Interviewer: Which surface does the minibinder cover on this target, a flavin reductase family protein from Actinoallomurus?

Designer: It lies across a group of beta strands and their adjoining loops, reaching the target's N-terminal helix. Every structure and binding outcome here is a computed prediction, not a measurement.

Interviewer: The target sequence is: MEQLRRAMAQHAAAVAVVTGPGPVGLTVTTFTSASLDPPLVSFFVSQTSTTWPRLRDARVFGGNVLAADQADIADRFARRGTDRFGPHTRWWSGPLGVPLIAGTACHVACELDRVMPVGDHWLVVGLVVHAEAGGVPPLLRHSRQYGRFQGIRPPAGEPEPGPAATLLH

The starting binder, our first working design, is: MTEEEFEAFRARVREAREENAGKNPDSVELTFLGVKAEVPADATEIDLRIMLHHILLWVAYGSDDLSADN

The two are predicted to dock like this:
């Protein structure tokens, strides 16, 4: 168990805030696409979460994959006693009445589909009814640190960077 | 996850349902790869694949679980 735990700590993750009417929300690192047809997303939440009961009872949620410059939002929704939806967090009420955070890498609005206990967590599955990409790189988590995505080669079909970029090494 | 891993999980679910034999009509409890889970009686194949995926990753983020203080 301890060796597996150390090995799997190398798994990098995007950072997301799951939001619900109230407004309420919490930071997770397990938010992911679970199916395209039907369109499903999933995440884990600790069974000790005091936010989860309010999300559960709302039966809807937003998934907000944070942008690389939004580590302060990630911290605000991960720590107790912060003013999560105060003036330092720009948000609006989106489809299904779920809060959506401005400036994110992407967001979805979901109906709650299924909740299943796994270990000491709830596995939560949502049916996506709205999705939008923000066109900005995501905030990443690796080795208990926040980070940015840096591509190591161009996407397929795009030209290589110009000479000025190559001179910067 | 491989299809072999998924078939092993499906077999474990089937076995747990037989052990349950009508005791709990809503769900069955099982342990797979050391992780305890409750599988709804109406769980679809998609539900089971999502569940197995998360059982396989459960250990990874337990040491950096940002939801634990919420």
């Amino acid at each position: 168990m301890e060796q597996l735990r150390r090995a799997m700590a190398q798994h990098a993750a995007a950072v997301a805030v799951v939001t619900g009417p109230g407004p309420v929300g919490l930071t997770v690192t397990t938010f992911t696409s679970a199916s395209l047809d039907p369109p499903l997303v999933s995440f884990f939440v600790s069974q000790t979460s005091t936010t989860w009961p309010r999300l559960r009872d709302a039966r809807v949620f937003g998934g907000n994959v944070l942008a690389a410059d939004q580590a302060d939002i990630a911290d605000r929704f991960a720590r107790r006693g912060t003013d999560r939806f105060g003036p330092h967090t720009r948000w609006w009420s989106g489809p299904l009445g779920v809060p959506l955070i401005a400036g994110t890498a992407c967001h979805v609005a979901c109906e709650l589909d299924r909740v299943m206990p796994v270990g000491d967590h709830w596995l939560v599955v949502g049916l996506v009814v709205h999705a939008e990409a923000g066109g900005v790189p995501p905030l990443l988590r690796h080795s208990r640190q926040y980070g940015r995505f840096q591509g190591i080669r161009p996407p397929a079909g795009e030209p290589e960077p110009g000479p000025a970029a190559t001179l910067l090494h | 996850m491989t299809e072999e891993e998924f078939e092993a999980f499906r077999a474990r679910v089937r076995e747990a349902r037989e052990e349950n034999a009508g005791k709990n009509p809503d769900s069955v409890e099982l342990t797979f790869l050391g992780v305890k889970a409750e599988v709804p009686a109406d769980a679809t194949e998609i539900d089971l694949r999502i569940m197995l995926h998360h059982i396989l990753l459960w250990v990874a983020y337990g040491s950096d679980d940002l939801s634990a203080d919420n």

How does it sit there?

Designer: A binder strand pairs with the target's backbone at Pro117 and Gly119. The binder's second helix lies over the target's strands, and its C-terminal loop continues along the surface.

Interviewer: What happens with M51A and H54D, both in that helix?

Designer: The design is less likely to bind, by the model, and is not adopted. Binder Met51 rests against target Met116 and Val118, while His54 hydrogen-bonds to target Ser42 and touches Phe44 and Leu123. The variant has no reliable placement. Shrinking one side chain and putting a charge near hydrophobic residues could each hurt.

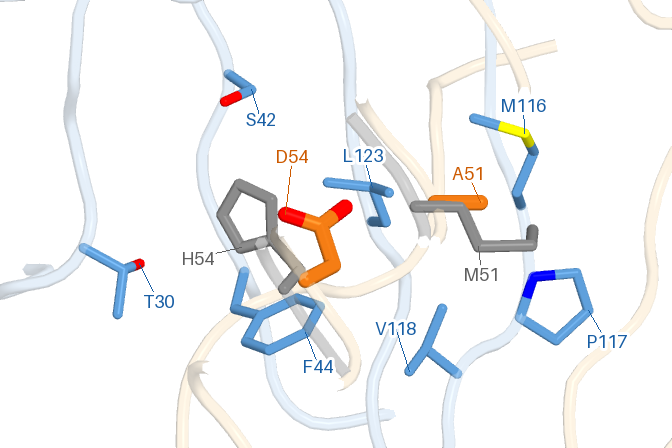
H54D and M51A, overlaid on the earlier pose near target Ser42, Phe44, Met116 and Val118, with old side chains gray, new ones orange and target residues blue. Throughout, dashed lines are the polar contacts of just the one model drawn; the discussion ignores those that don't recur across predictions.

Interviewer: And H54Y alone?

Designer: It is superior by the score and becomes the working design. Tyrosine keeps histidine's contacts, adds contact with target Phe43, and hydrogen-bonds to the backbone of Thr30, Ser42 and Phe43. Its longer reach probably lets the hydroxyl find polar partners while the ring stays against hydrophobic ones. Elsewhere, binder Leu66 gains contact with target Phe44 and His121, though Asp64 loses its salt bridge to target Arg141.

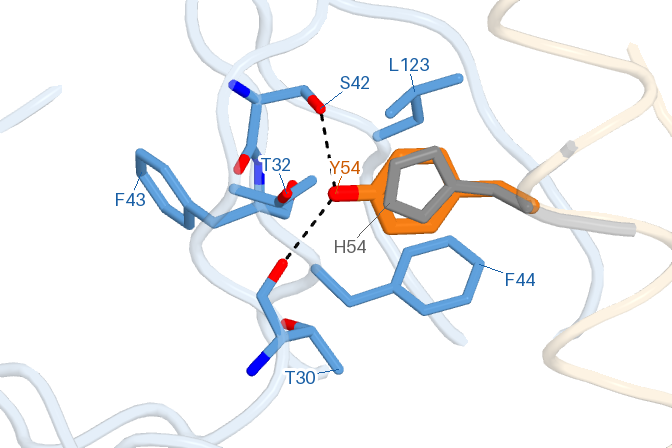
H54Y beside target Thr30, Ser42, Phe43, Phe44 and Leu123.

Interviewer: What about D47P, early in the same helix?

Designer: By the model, binding becomes far less likely. Binder Asp47 forms a salt bridge with target Arg114, despite lying near the like-charged Asp113. With proline, the complex is no longer predicted with confidence. Proline removes the charge and may also distort the helix, so we keep aspartate.

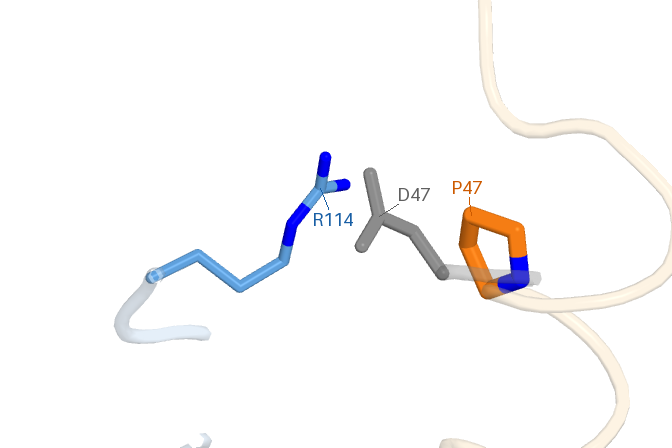
D47P with target Arg114.

Interviewer: How does D42I fare, in the loop before that helix?

Designer: Far inferior by the score, so Asp42 stays. This binder residue also pairs with target Arg114, and isoleucine leaves the model without a dependable pose. A hydrophobic side chain cannot balance the arginine's charge, which may explain the loss.

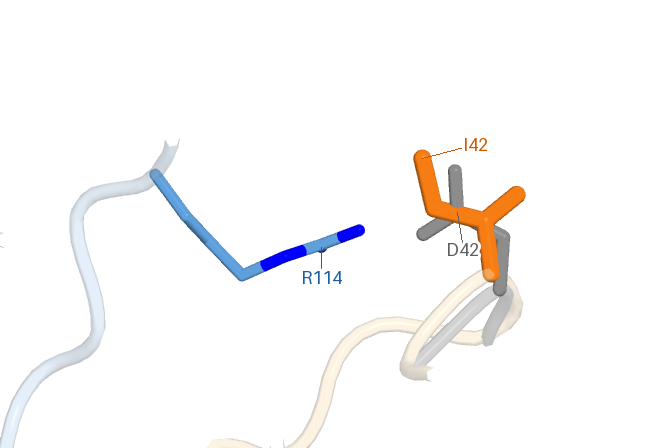
D42I, overlaid on the earlier pose beside target Arg114.

Interviewer: Suppose we combine W58Y in the helix with A68I in the C-terminal loop.

Designer: That design is far more likely to bind, by the model, and both mutations carry forward. In the preceding working design, binder Trp58 only grazes target Asp120 and His121. Tyrosine settles against Phe44, Gly119 and Asp120, hydrogen-bonding to Asp120's side chain and backbone. Binder Ala68 makes only glancing contact with target Thr27 and Ala78, whereas the larger isoleucine sits against Thr29 and Ala78. Both seem to fit more closely, but the credit cannot be divided.

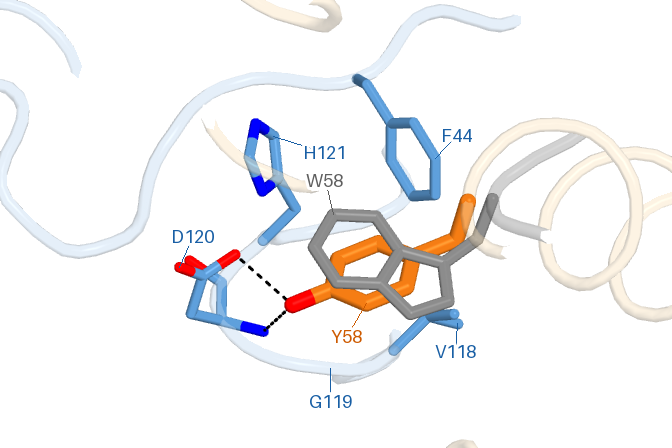
W58Y among target Phe44, Val118, Gly119, Asp120 and His121.

Interviewer: What does L57V do to the helix?

Designer: The score rates it inferior, and leucine remains. Binder Leu57 brushes target Met8 and Thr30, while valine touches Phe44. Those contacts don't explain the decline, although valine's branching close to the backbone generally suits helices less well.

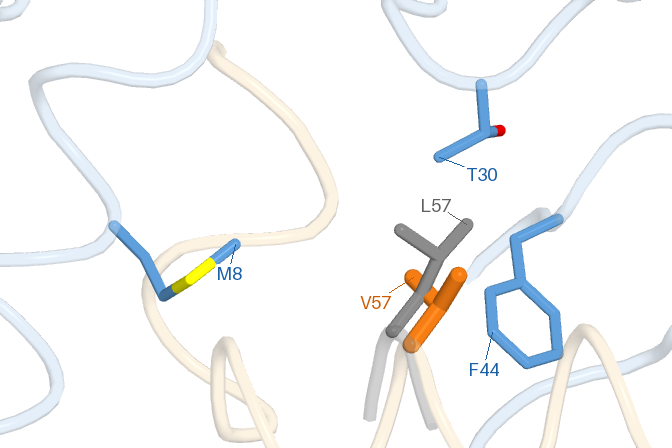
L57V near target Met8, Thr30 and Phe44.

Interviewer: And M51S?

Designer: Far less likely to bind, by the model, so we keep methionine. Binder Met51 covers target Met116 and Val118, and with serine the binder's position becomes uncertain. A short polar side chain probably leaves that hydrophobic patch uncovered. This fits the earlier design containing M51A, and here position 51 is isolated.

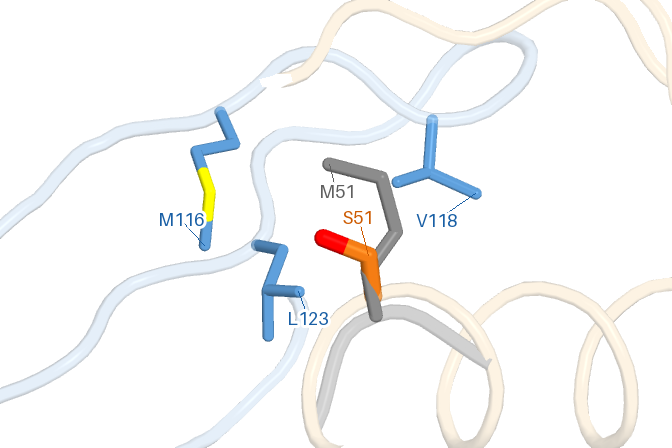
M51S, overlaid on the earlier pose near target Met116, Val118 and Leu123.

Interviewer: What if Y54H restores the original histidine?

Designer: The result is far inferior by the score, and tyrosine stays. Histidine still bonds to target Ser42 and touches Phe44 and Leu123, but loses the Phe43 contact and the hydrogen bonds to the target's backbone. Binder Tyr58 gains contact with target Val118, evidently too little to compensate. The reversal supports the value of tyrosine's reach.

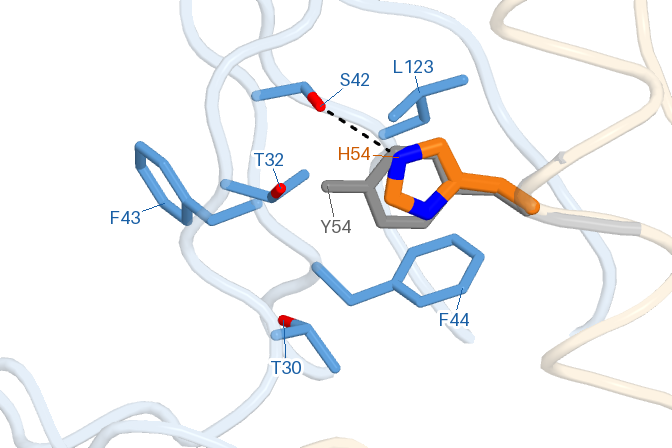
Y54H beside target Thr30, Ser42, Phe43, Phe44 and Leu123.

Interviewer: How about L66K in the C-terminal loop?

Designer: The model makes it far less likely to bind, so it is set aside. Binder Leu66 nestles against target Phe44 and His121, while lysine finds no consistent partner. Its charged tip probably prefers water to those rings. The neighbouring Asp65 also loses its salt bridge to target Arg144, though binder Leu57 gains contact with target Thr30.

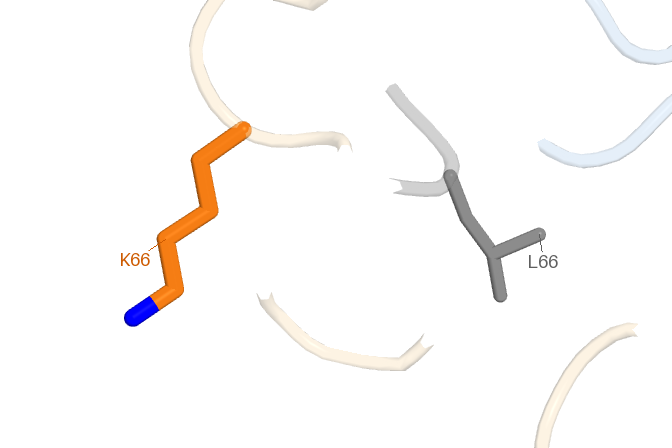
L66K, with the old binder overlaid on the new pose and no target residue close enough to draw.

Interviewer: What comes of P40R, in the binder's strand, together with Y58I?

Designer: By the score, the pair is far inferior, and neither is kept. Binder Pro40 lies against target Arg114 and Met116, and Tyr58 ties into Asp120. The variant yields no trustworthy pose. Arginine could repel Arg114, and isoleucine lacks tyrosine's ring and hydroxyl, so either might be responsible.

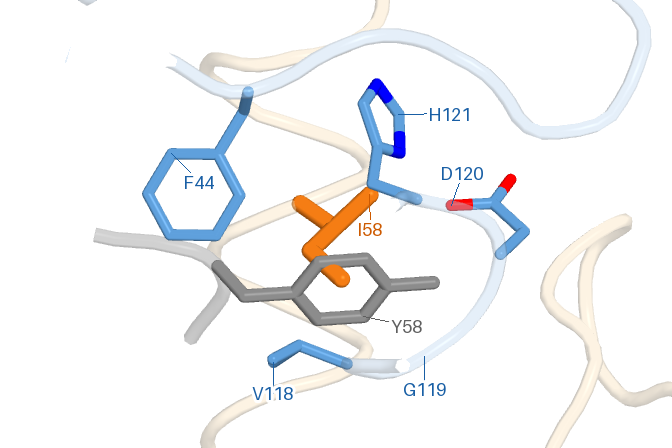
Y58I among target Phe44, Gly119, Asp120 and His121.

Interviewer: And P40K with I46K?

Designer: That design is far less likely to bind, by the model, and the working design stands. Binder Ile46, at the start of the helix, normally touches target Pro38, but the model cannot settle on a placement for this variant. Lysines replace nonpolar contacts at both positions, with Lys40 potentially close to target Arg114. Neither this design nor the previous one isolates position 40.

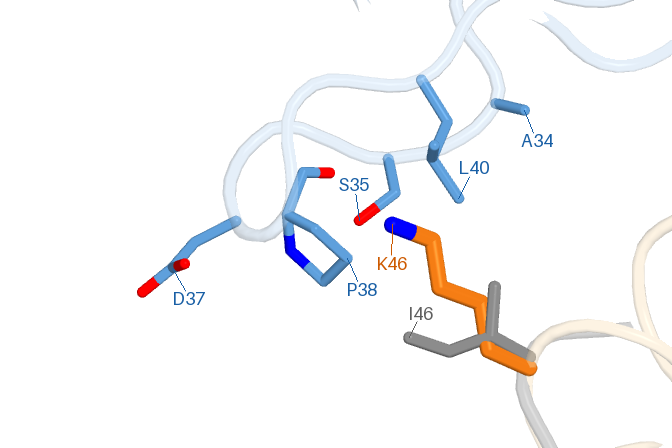
I46K, overlaid on the earlier pose near target Ala34, Pro38 and Leu40.

Interviewer: What does H53R bring to the helix?

Designer: A design that is superior by the score, and it takes over as the working design. Binder His53 scarcely reaches target Leu168, whereas arginine hydrogen-bonds to the backbone of Ser33. Its long, flexible side chain probably delivers a donor to a carbonyl beyond histidine's reach.

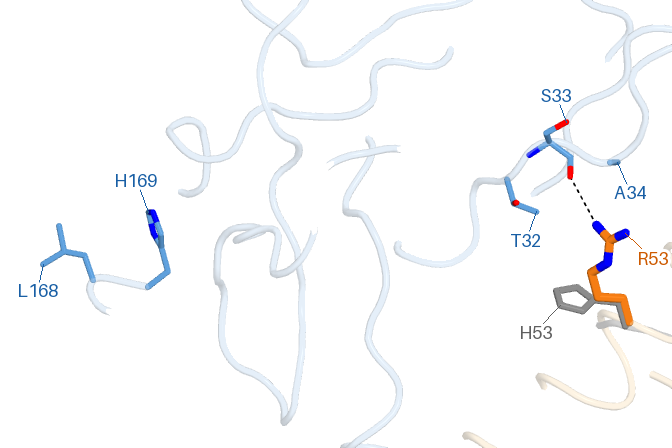
H53R near target Thr32, Ser33, Ala34 and Leu168.

Interviewer: How does D64E compare, in the C-terminal loop?

Designer: It is about level by the score, so aspartate stays. Binder Asp64 has no persistent partner at this stage, and the longer glutamate forms a salt bridge with target Arg5. A charge pair on a flexible loop may gain little over being surrounded by water.

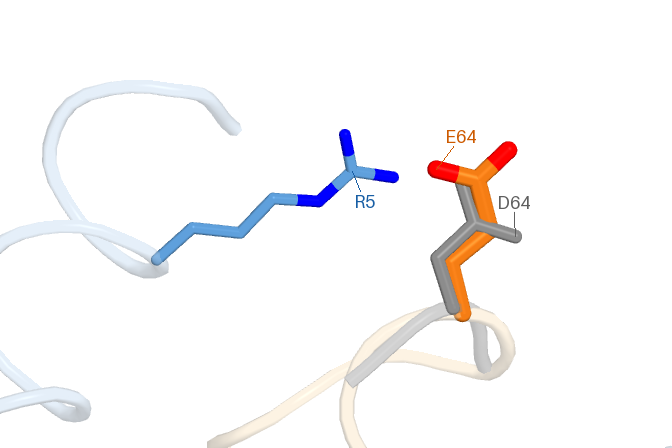
D64E with target Arg5.

Interviewer: And Y61W, at the end of the helix?

Designer: About as likely to bind, by the model, and we retain tyrosine. Binder Tyr61 touches target Met8 and His11 and hydrogen-bonds to His11's side chain and backbone. Tryptophan keeps only the Met8 contact. This suggests the His11 bonds are dispensable, or that the larger ring makes up for them.

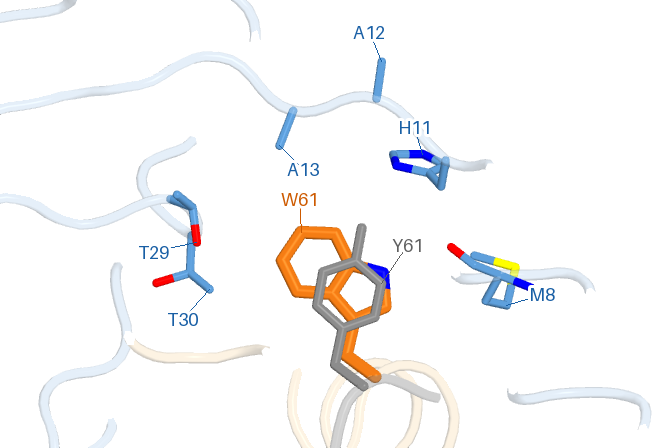
Y61W near target Met8, His11 and Thr30.

Interviewer: What about K36L in the strand with D69F near the C-terminus?

Designer: The score puts that design far below the working design, so both are dropped. Binder Lys36 pairs with target Gly119 through the backbone, and Asp69 touches target Leu26. The variant cannot be placed with confidence. Those contacts don't explain why, since leucine could keep the backbone bond and phenylalanine could suit Leu26.

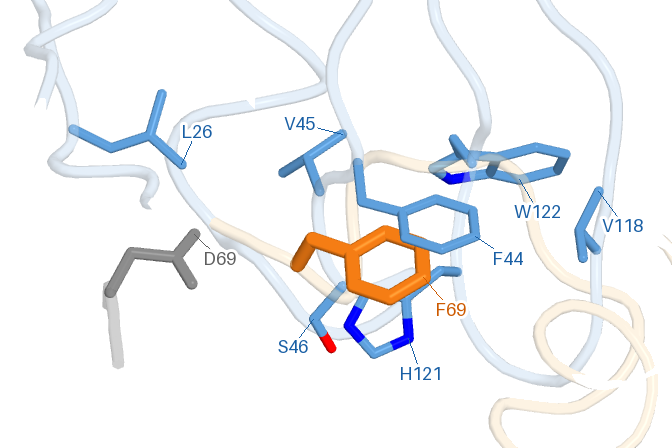
D69F, overlaid on the earlier pose near target Leu26, Phe44, Val45 and Ser46.

Interviewer: What happens with I50E in the helix?

Designer: Binding is less likely, by the model, so isoleucine remains. Binder Ile50 sits against target Ala34, Leu123 and Val125. Glutamate keeps Ala34 and hydrogen-bonds to Ser42, but loses Leu123 and Val125. Binder Arg53 also switches from target Ser33 to Ser42, and Tyr58 loses its bond to the target's Asp120 backbone. The new bonds probably cannot repay putting a charge on this hydrophobic patch.

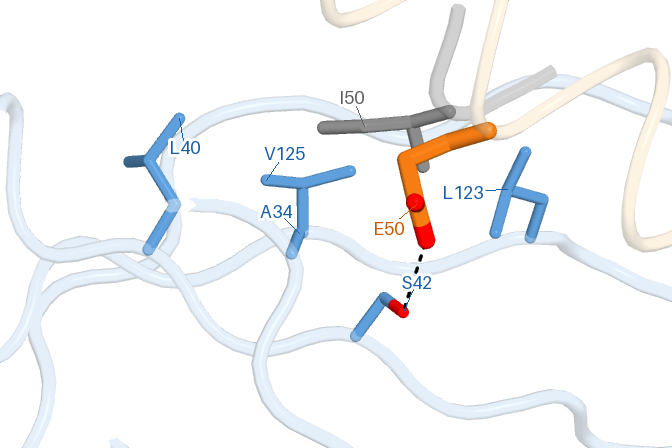
I50E among target Ala34, Leu40, Ser42, Leu123 and Val125.

Interviewer: And Y54F with S67A, in the C-terminal loop?

Designer: Far inferior by the score, and neither carries forward. Each mutation removes a hydroxyl. Binder Phe54 keeps the ring's contacts but none of tyrosine's hydrogen bonds, and Ala67 loses serine's bond to target His121. Binder Arg53 also lets go of target Ser33, while Asp69 gains a bond to the target's Ser46 backbone. The other results at position 54 make its hydroxyl a plausible cause, but S67A may contribute.

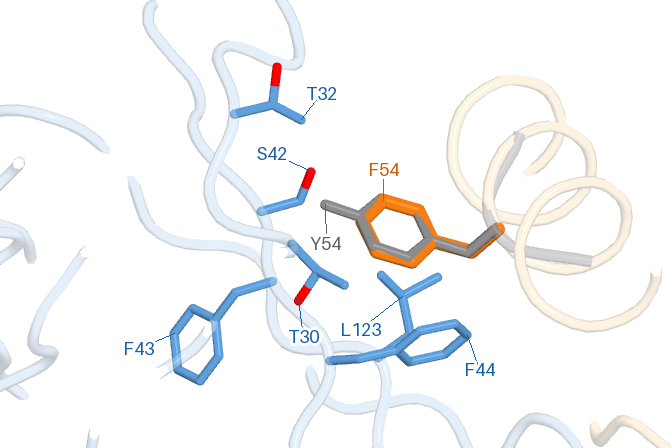
Y54F beside target Thr30, Ser42, Phe43, Phe44 and Leu123.

Interviewer: Which design is best overall?

Designer: The one carrying H53R, H54Y, W58Y and A68I. By the model, it is far more likely to bind than the start, and its interface is confidently predicted. Its sequence is: MTEEEFEAFRARVREAREENAGKNPDSVELTFLGVKAEVPADATEIDLRIMLRYILLYVAYGSDDLSIDN

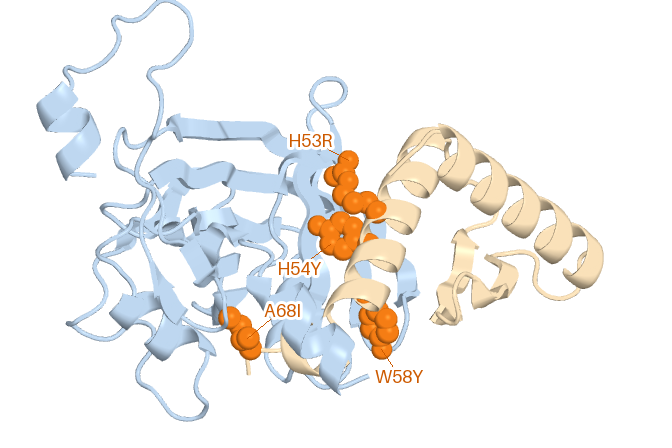
The whole final complex, with the target pale blue, the binder pale orange and side chains that differ from the start as orange spheres.

Interviewer: So what does this target want from a binder?

Designer: The predictions favor a helix combining hydrophobic cover with well-placed hydrogen bonds, beside a strand paired with the target's backbone. Binder Tyr54 is central, with its ring against target Phe44 and Leu123 and its hydroxyl near Ser42. Binder Ile50 and Met51 cover the patch formed by target Met116, Val118, Leu123 and Val125, while Leu66 meets target Phe44 and His121. Aspartates at binder positions 42 and 47 complement target Arg114, and Arg53 reaches the target's Ser33 backbone. Tyr58 and Ile68 are favored as a pair, and leucine is preferred to valine at 57. Positions 61 and 64 tolerate the similar side chains tried.

The predictions argue against charges at binder positions 50 and 66, a small polar residue at 51, histidine at 54, and losing either aspartate beside target Arg114. They also suggest that a new hydrogen bond is a poor trade when it costs hydrophobic contact.